# Nanobody replacements against a HypC/HybG/HupF family chaperone

The target is a HypC/HybG/HupF family hydrogenase formation chaperone from Candidatus Woesearchaeota.

Target sequence: MCLAIPGRIISISNKEAKADFGGVLRSVRLDFIDAKQGDFVLVHAGFAIAKLEEEEALSSLKTVKEAEERGQR

Starting nanobody, numbered sequentially along the chain: EVQLVESGGGLVQPGGSLRLSCTASGMTFSNVNLGWYRQAPGNQRELAATIFYDGITLYADSVKGRFTISRDKNTVYLQMNSLKPEDTAVYYCHLMVDTPTYGLIDYWGQGTQVTVSS

A model of the two together, with the target as the first chain:
């Protein structure tokens, strides 16, 4: 099961994107799925593997933020 | 230095099968993703299949159900069944690693020709 933090596509060059994962920028490959700037994606091992609707992505980010606050006490 | 050595390409009739293999050597990291891309004449190189270090697989829709990717440590295999003329391409072994400093780094084999023709 993949419970990765969703990333928002910020910019794309060729098949590689920069994505924002809750404030952290990472490189993501778009070889498997097509995504555009502003899309939210789930990422596994450097590959975007699914697109999320904005509501789902924001809900996921809220859940992760709450878990981090509990886990870091 | 990372090296990828492919084998198993060839000429086959439609409906036939081929099994590609690729052995990766010269790397010091254990969490590598291995896969196969292909490039038909006049087209850009495209992902056919990949198998991640944790065993999860991805397939392009055009090959799903017909191709099976598998790995044994640093050797990756592609079993290609029910081959069609549109599968004709050079198949490249691909290794990718996600590094903290430089991001995603790709390594490519030299390619092996697969030709599906009656």

All structures and binding effects here are computed predictions, not measurements.

## Design 1: Asp54Phe and Ile56Val

In the binder's CDR2, Asp54 hydrogen-bonds to target His44, and Ile56 rests against the same histidine. The variant is predicted to bind far worse than the starting nanobody, which remains the working design.

No reliable binding arrangement emerges. Phenylalanine's side chain cannot supply that hydrogen bond and valine has less reach, but either replacement could be responsible.

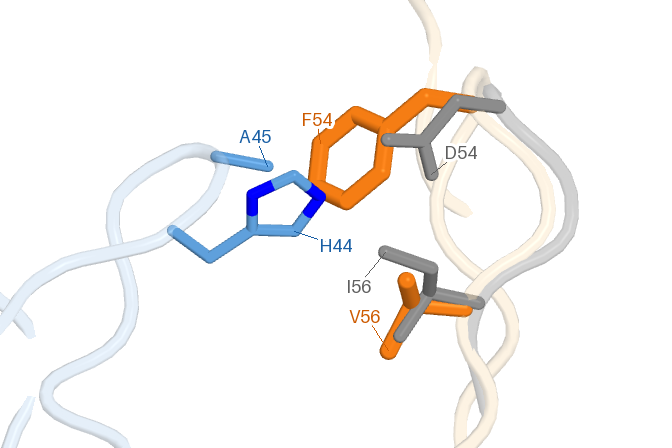
Asp54Phe and Ile56Val laid onto the earlier design's pose near target His44 and Ala45, with old side chains gray, new ones orange and target residues blue. Each close-up shows one of several predicted models, with close polar atoms joined by dashes; the text counts only contacts that most of the models share.

## Design 2: Phe52Leu and Thr99Asp

CDR2's Phe52 lies against target His44, Ala45 and Phe47, while CDR3's Thr99 has no lasting contact. In this model, the pair appears to improve binding, and both replacements enter the working design.

Leu52 keeps Ala45 and Phe47, and Asp99 forms a backbone hydrogen bond to target Arg26. Binder Thr50, Tyr53 and Leu58 gain contacts with target Phe32, Ala45 and Phe47, respectively, although binder Asp106 loses its salt bridge to Arg29. The smaller leucine may let its neighbors settle closer, but neither replacement can be credited alone.

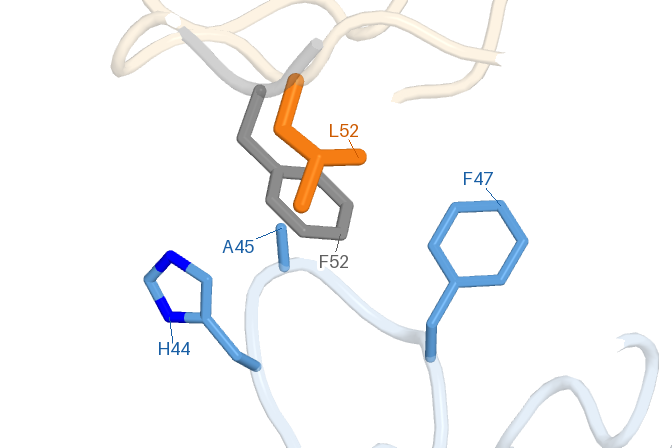
Phe52Leu beside target His44, Ala45 and Phe47.

## Design 3: Met96Glu

Met96 in CDR3 nestles against target Arg29, Gly46 and Phe47. Benchmarked against the working design, the variant ranks far lower for predicted binding and is dropped.

The model cannot place it with confidence. Despite the nearby arginine, this site probably suits a flexible hydrophobic side chain, since burying a carboxylate against Phe47 would be costly.

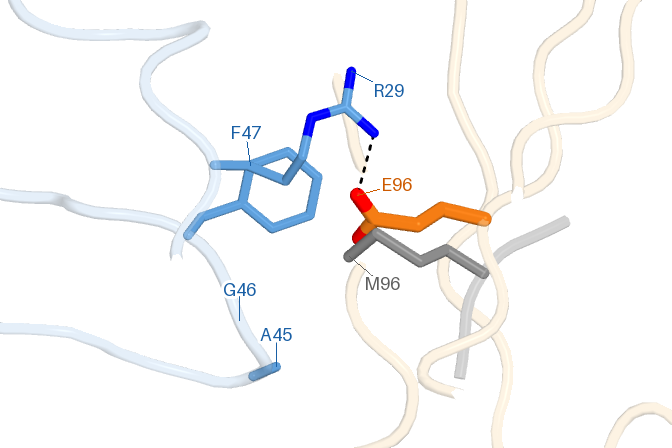
Met96Glu among target Arg29, Ala45, Gly46 and Phe47.

## Design 4: Ile56Asn and Leu104Phe

Binder Ile56 now only grazes target His44, while CDR3's Leu104 covers the target's strand residues Glu16, Ser27, Val28 and Arg29. Relative to the working design, the pair greatly weakens the predicted association and is discarded.

No dependable complex results. Phenylalanine may crowd the strands, or asparagine may unsettle CDR2, and the two effects cannot be separated.

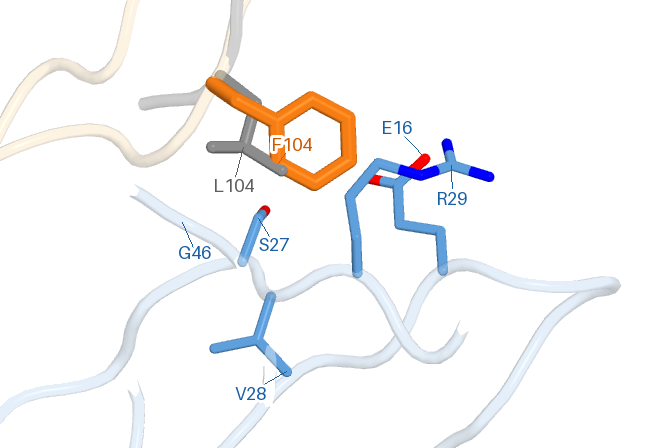
Leu104Phe by target Glu16, Ser27, Val28, Arg29 and Gly46.

## Design 5: Gly103Asn

Gly103 in CDR3 makes no consistent contact with the target. For this variant, the modelled interface binds worse, so glycine stays.

Asn103 only brushes target Lys18 and Ser27. Binder Asp106 no longer sits near the like-charged target Glu16, which should help if anything. The contacts don't explain the loss, but the loop may need glycine's backbone freedom.

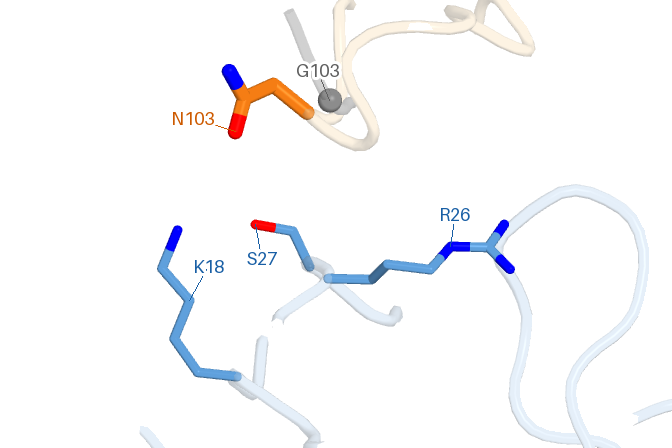
Gly103Asn near target Lys18, Arg26 and Ser27.

## Design 6: Thr50Phe and Gly103Tyr

CDR2's Thr50 touches target Phe32 and Phe47, while binder Gly103 has no regular partner. In this model, the pair appears to leave the binder far worse at binding, and neither is kept.

Phe50 retains only Phe47, and Tyr103 skims Ser27. Binder Asp54 gains contact with His44 and Asp106 leaves Glu16, but Met96 loses Arg29. Crowding at position 50 and the loss of glycine are both plausible causes.

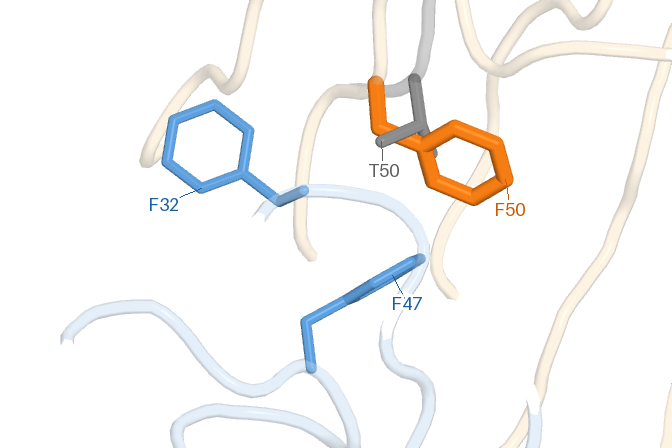
Thr50Phe beside target Phe32 and Phe47.

## Design 7: Leu52Trp

Binder Leu52 sits against target Ala45 and Phe47. Compared with the working design, the variant ranks far lower for predicted binding and is set aside.

Its placement on the target is uncertain. Phenylalanine fits here in the starting nanobody, so the problem is probably tryptophan's size rather than its aromatic character.

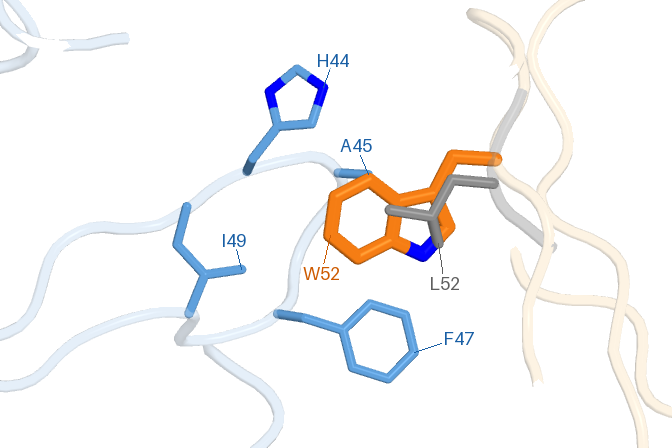
Leu52Trp among target His44, Ala45, Phe47 and Ile49.

## Design 8: Leu104Asn

Binder Leu104 spans target Glu16, Ser27, Val28 and Arg29. The replacement weakens the predicted association relative to the working design, so leucine stays.

Asn104 hydrogen-bonds to the backbone of target Gly46 but keeps only Ser27 among the old partners. The new polar bond apparently fails to make up for the lost hydrophobic coverage.

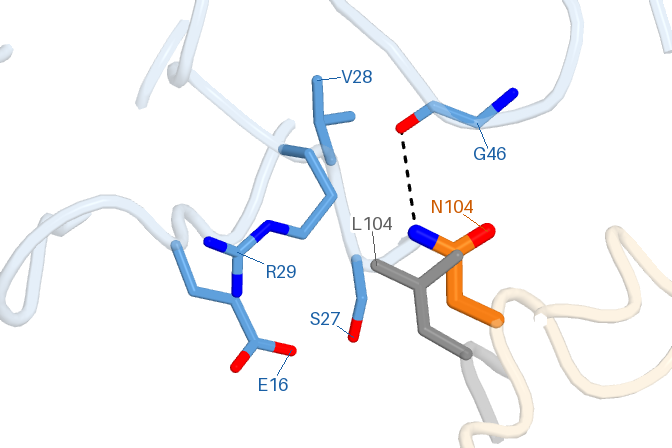
Leu104Asn by target Glu16, Ser27, Val28, Arg29 and Gly46.

## Design 9: Leu52Ile

This replaces the binder leucine facing target Ala45 and Phe47 with its isomer. The variant's interface is predicted to bind far worse, and Leu52 is retained.

The model finds no convincing fit. With size and hydrophobicity essentially unchanged, shape is the likely cause: isoleucine branches right next to the backbone, unlike leucine or phenylalanine.

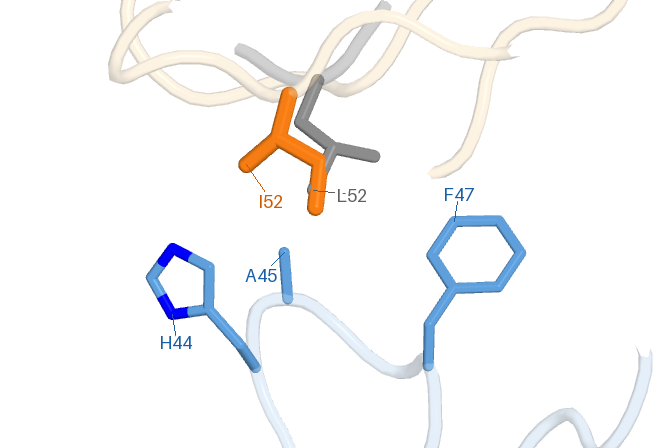
Leu52Ile beside target His44, Ala45 and Phe47.

## Design 10: Tyr59Thr

Tyr59 in CDR2 makes only glancing contact with target Phe32. In this model, the replacement appears to improve binding, and it joins the working design.

Thr59 is just as peripheral. However, binder Leu58 now reaches target Ile49 and Asp106 regains its salt bridge with Arg29, while Thr50 loses Phe32. The benefit is probably indirect, through a small shift in how the binder sits.

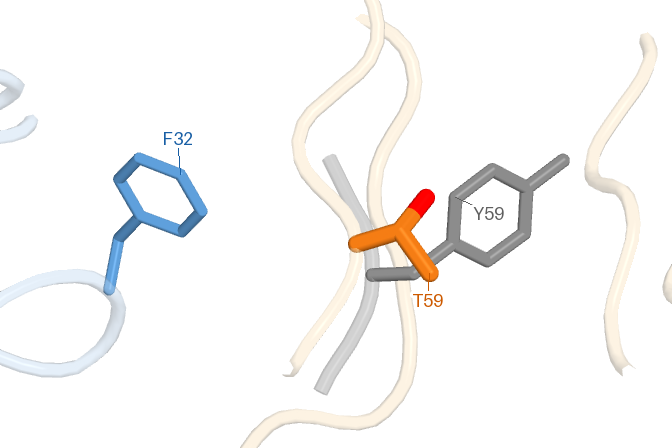
Tyr59Thr near target Phe32.

## Design 11: Tyr102Glu

CDR3's Tyr102 has no persistent target contact. Benchmarked against the working design, the variant ranks about equally for predicted binding, and tyrosine stays.

Glu102 finds no partner either. The position probably faces solvent, where a new charge matters little.

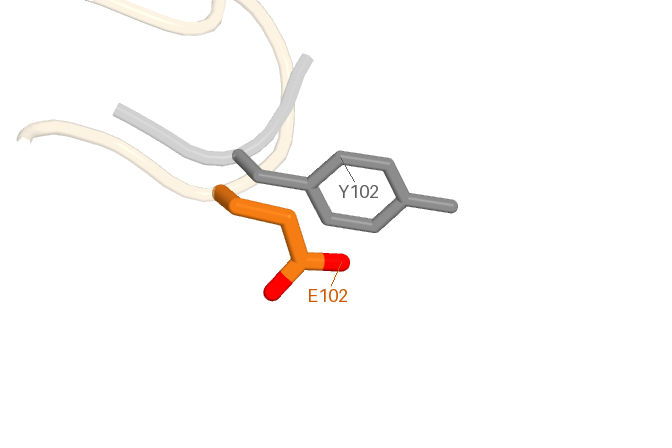
Tyr102Glu, with no target residue close enough to draw.

## Design 12: Ser30Asp

Ser30 in CDR1 does not engage the target consistently. The replacement leaves the predicted association essentially unaltered and is not carried forward.

Asp30 also stays clear, presumably too distant for its charge to matter.

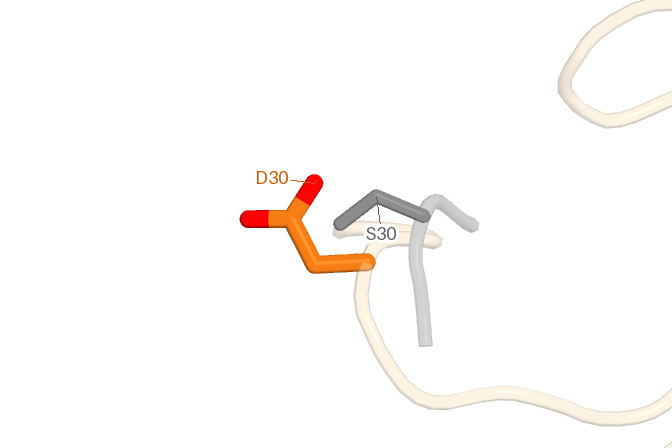
Ser30Asp, with no target residue near enough to show.

## Design 13: Tyr53Phe

CDR2's Tyr53 leans on target Ala45. The variant's modelled interface binds about the same, so the working design is unchanged.

Phe53 keeps Ala45 and also touches His44. The ring seems to supply the contact, with the hydroxyl contributing little.

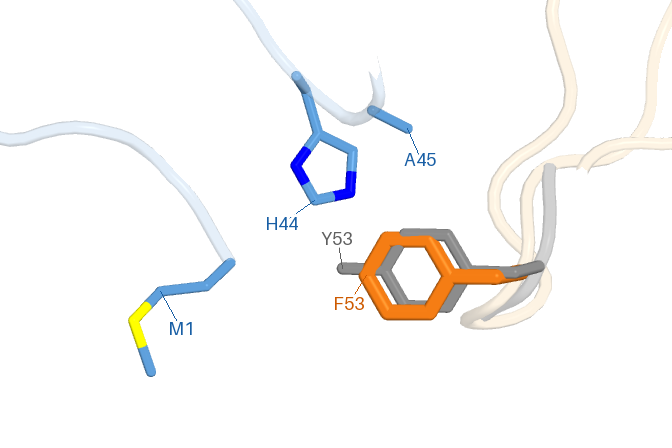
Tyr53Phe near target Met1, His44 and Ala45.

## Design 14: Asp54Ser

Binder Asp54 hydrogen-bonds to target His44. In this model, serine appears to leave the binder no better or worse at binding, and aspartate stays.

Ser54 preserves the bond and also rests against the histidine, while binder Asp106 moves away from target Glu16. This suggests that a small hydrogen-bonding group suffices without a negative charge.

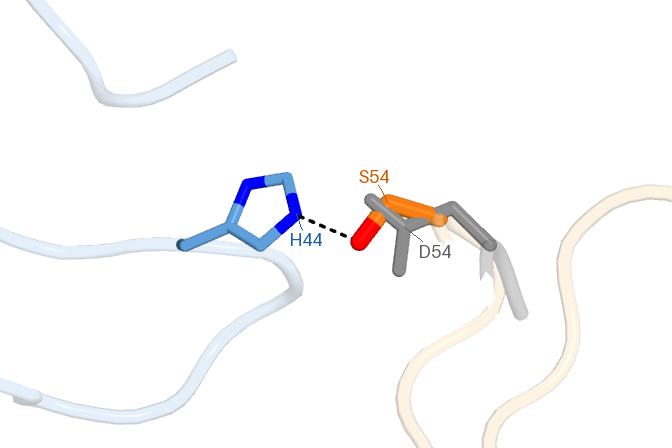
Asp54Ser beside target His44.

## Design 15: Leu104Val

Binder Leu104 now lies across target Ser27, Val28 and Arg29. Against the working design, the variant ranks lower for predicted binding and is dropped.

Val104 keeps Ser27 and Arg29 and forms a backbone hydrogen bond to Ser27, but loses Val28. Binder Asp98 gains contact with Ala45 and a hydrogen bond to the Gly46 backbone. As with asparagine, extra hydrogen bonding does not seem to replace leucine's reach to Val28.

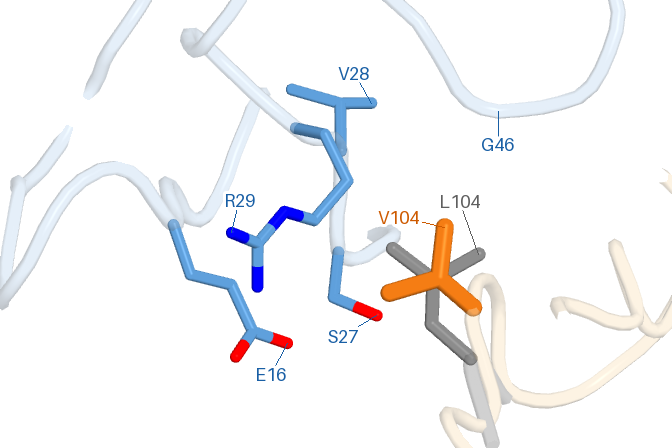
Leu104Val by target Glu16, Ser27, Val28, Arg29 and Gly46.

## Design 16: Pro100Tyr

Pro100 in CDR3 has no stable target contact. Relative to the working design, the replacement strengthens the predicted association and is kept.

Tyr100 makes a backbone hydrogen bond to target Arg26. Binder Asp98 bonds to the Gly46 backbone, and Asp106 leaves the vicinity of Glu16. Removing proline frees the backbone and restores an amide hydrogen, which may matter more than the tyrosine ring.

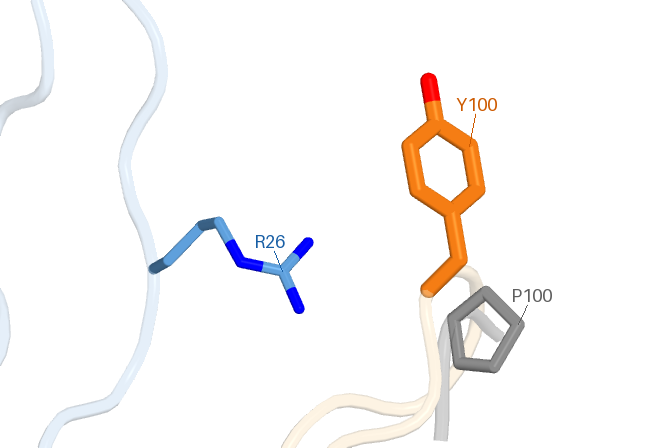
Pro100Tyr near target Arg26.

## The final design and what the predictions favor

The best design carries Phe52Leu, Tyr59Thr, Thr99Asp and Pro100Tyr. It is predicted to bind far better than the start, with moderate confidence in the modelled interface.

Final sequence: EVQLVESGGGLVQPGGSLRLSCTASGMTFSNVNLGWYRQAPGNQRELAATILYDGITLTADSVKGRFTISRDKNTVYLQMNSLKPEDTAVYYCHLMVDDYTYGLIDYWGQGTQVTVSS

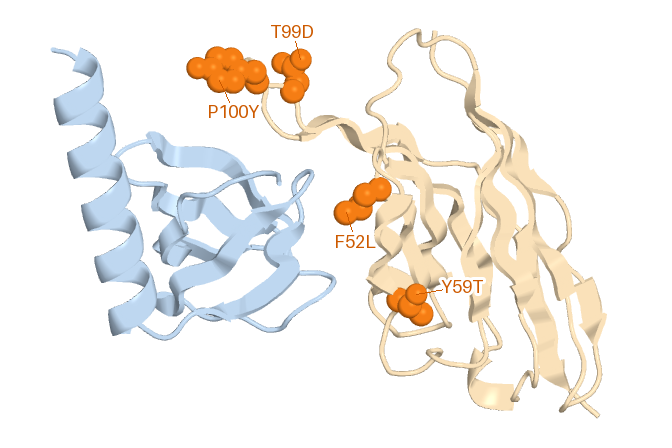
The whole final complex, with the target pale blue, the binder pale orange and side chains that differ from the start as orange spheres.

Around target Phe47, the predictions favor closely fitted hydrophobic side chains: leucine at binder position 52 and methionine at 96, supported by Thr50 and Leu58. Beside His44 and Ala45, either tyrosine or phenylalanine serves at 53, and a small hydrogen-bonding residue at 54. Binder Asn33, Tyr37 and Leu47 hold the target loops at Ala45, Asp31 and Phe32, though none is varied here.

Along the target's Arg26–Arg29 strand, the predictions favor leucine at 104, glycine at 103 and a CDR3 able to form backbone hydrogen bonds to Arg26 from positions 99 and 100. Binder Asp98 adds a salt bridge to that arginine. Away from the main contacts, threonine is preferred to tyrosine at 59, while 30 and 102 tolerate an acidic residue.

The predictions argue against tryptophan or isoleucine at 52, glutamate at 96, asparagine in place of Gly103, and shorter or polar substitutes for Leu104, even when these bring new hydrogen bonds.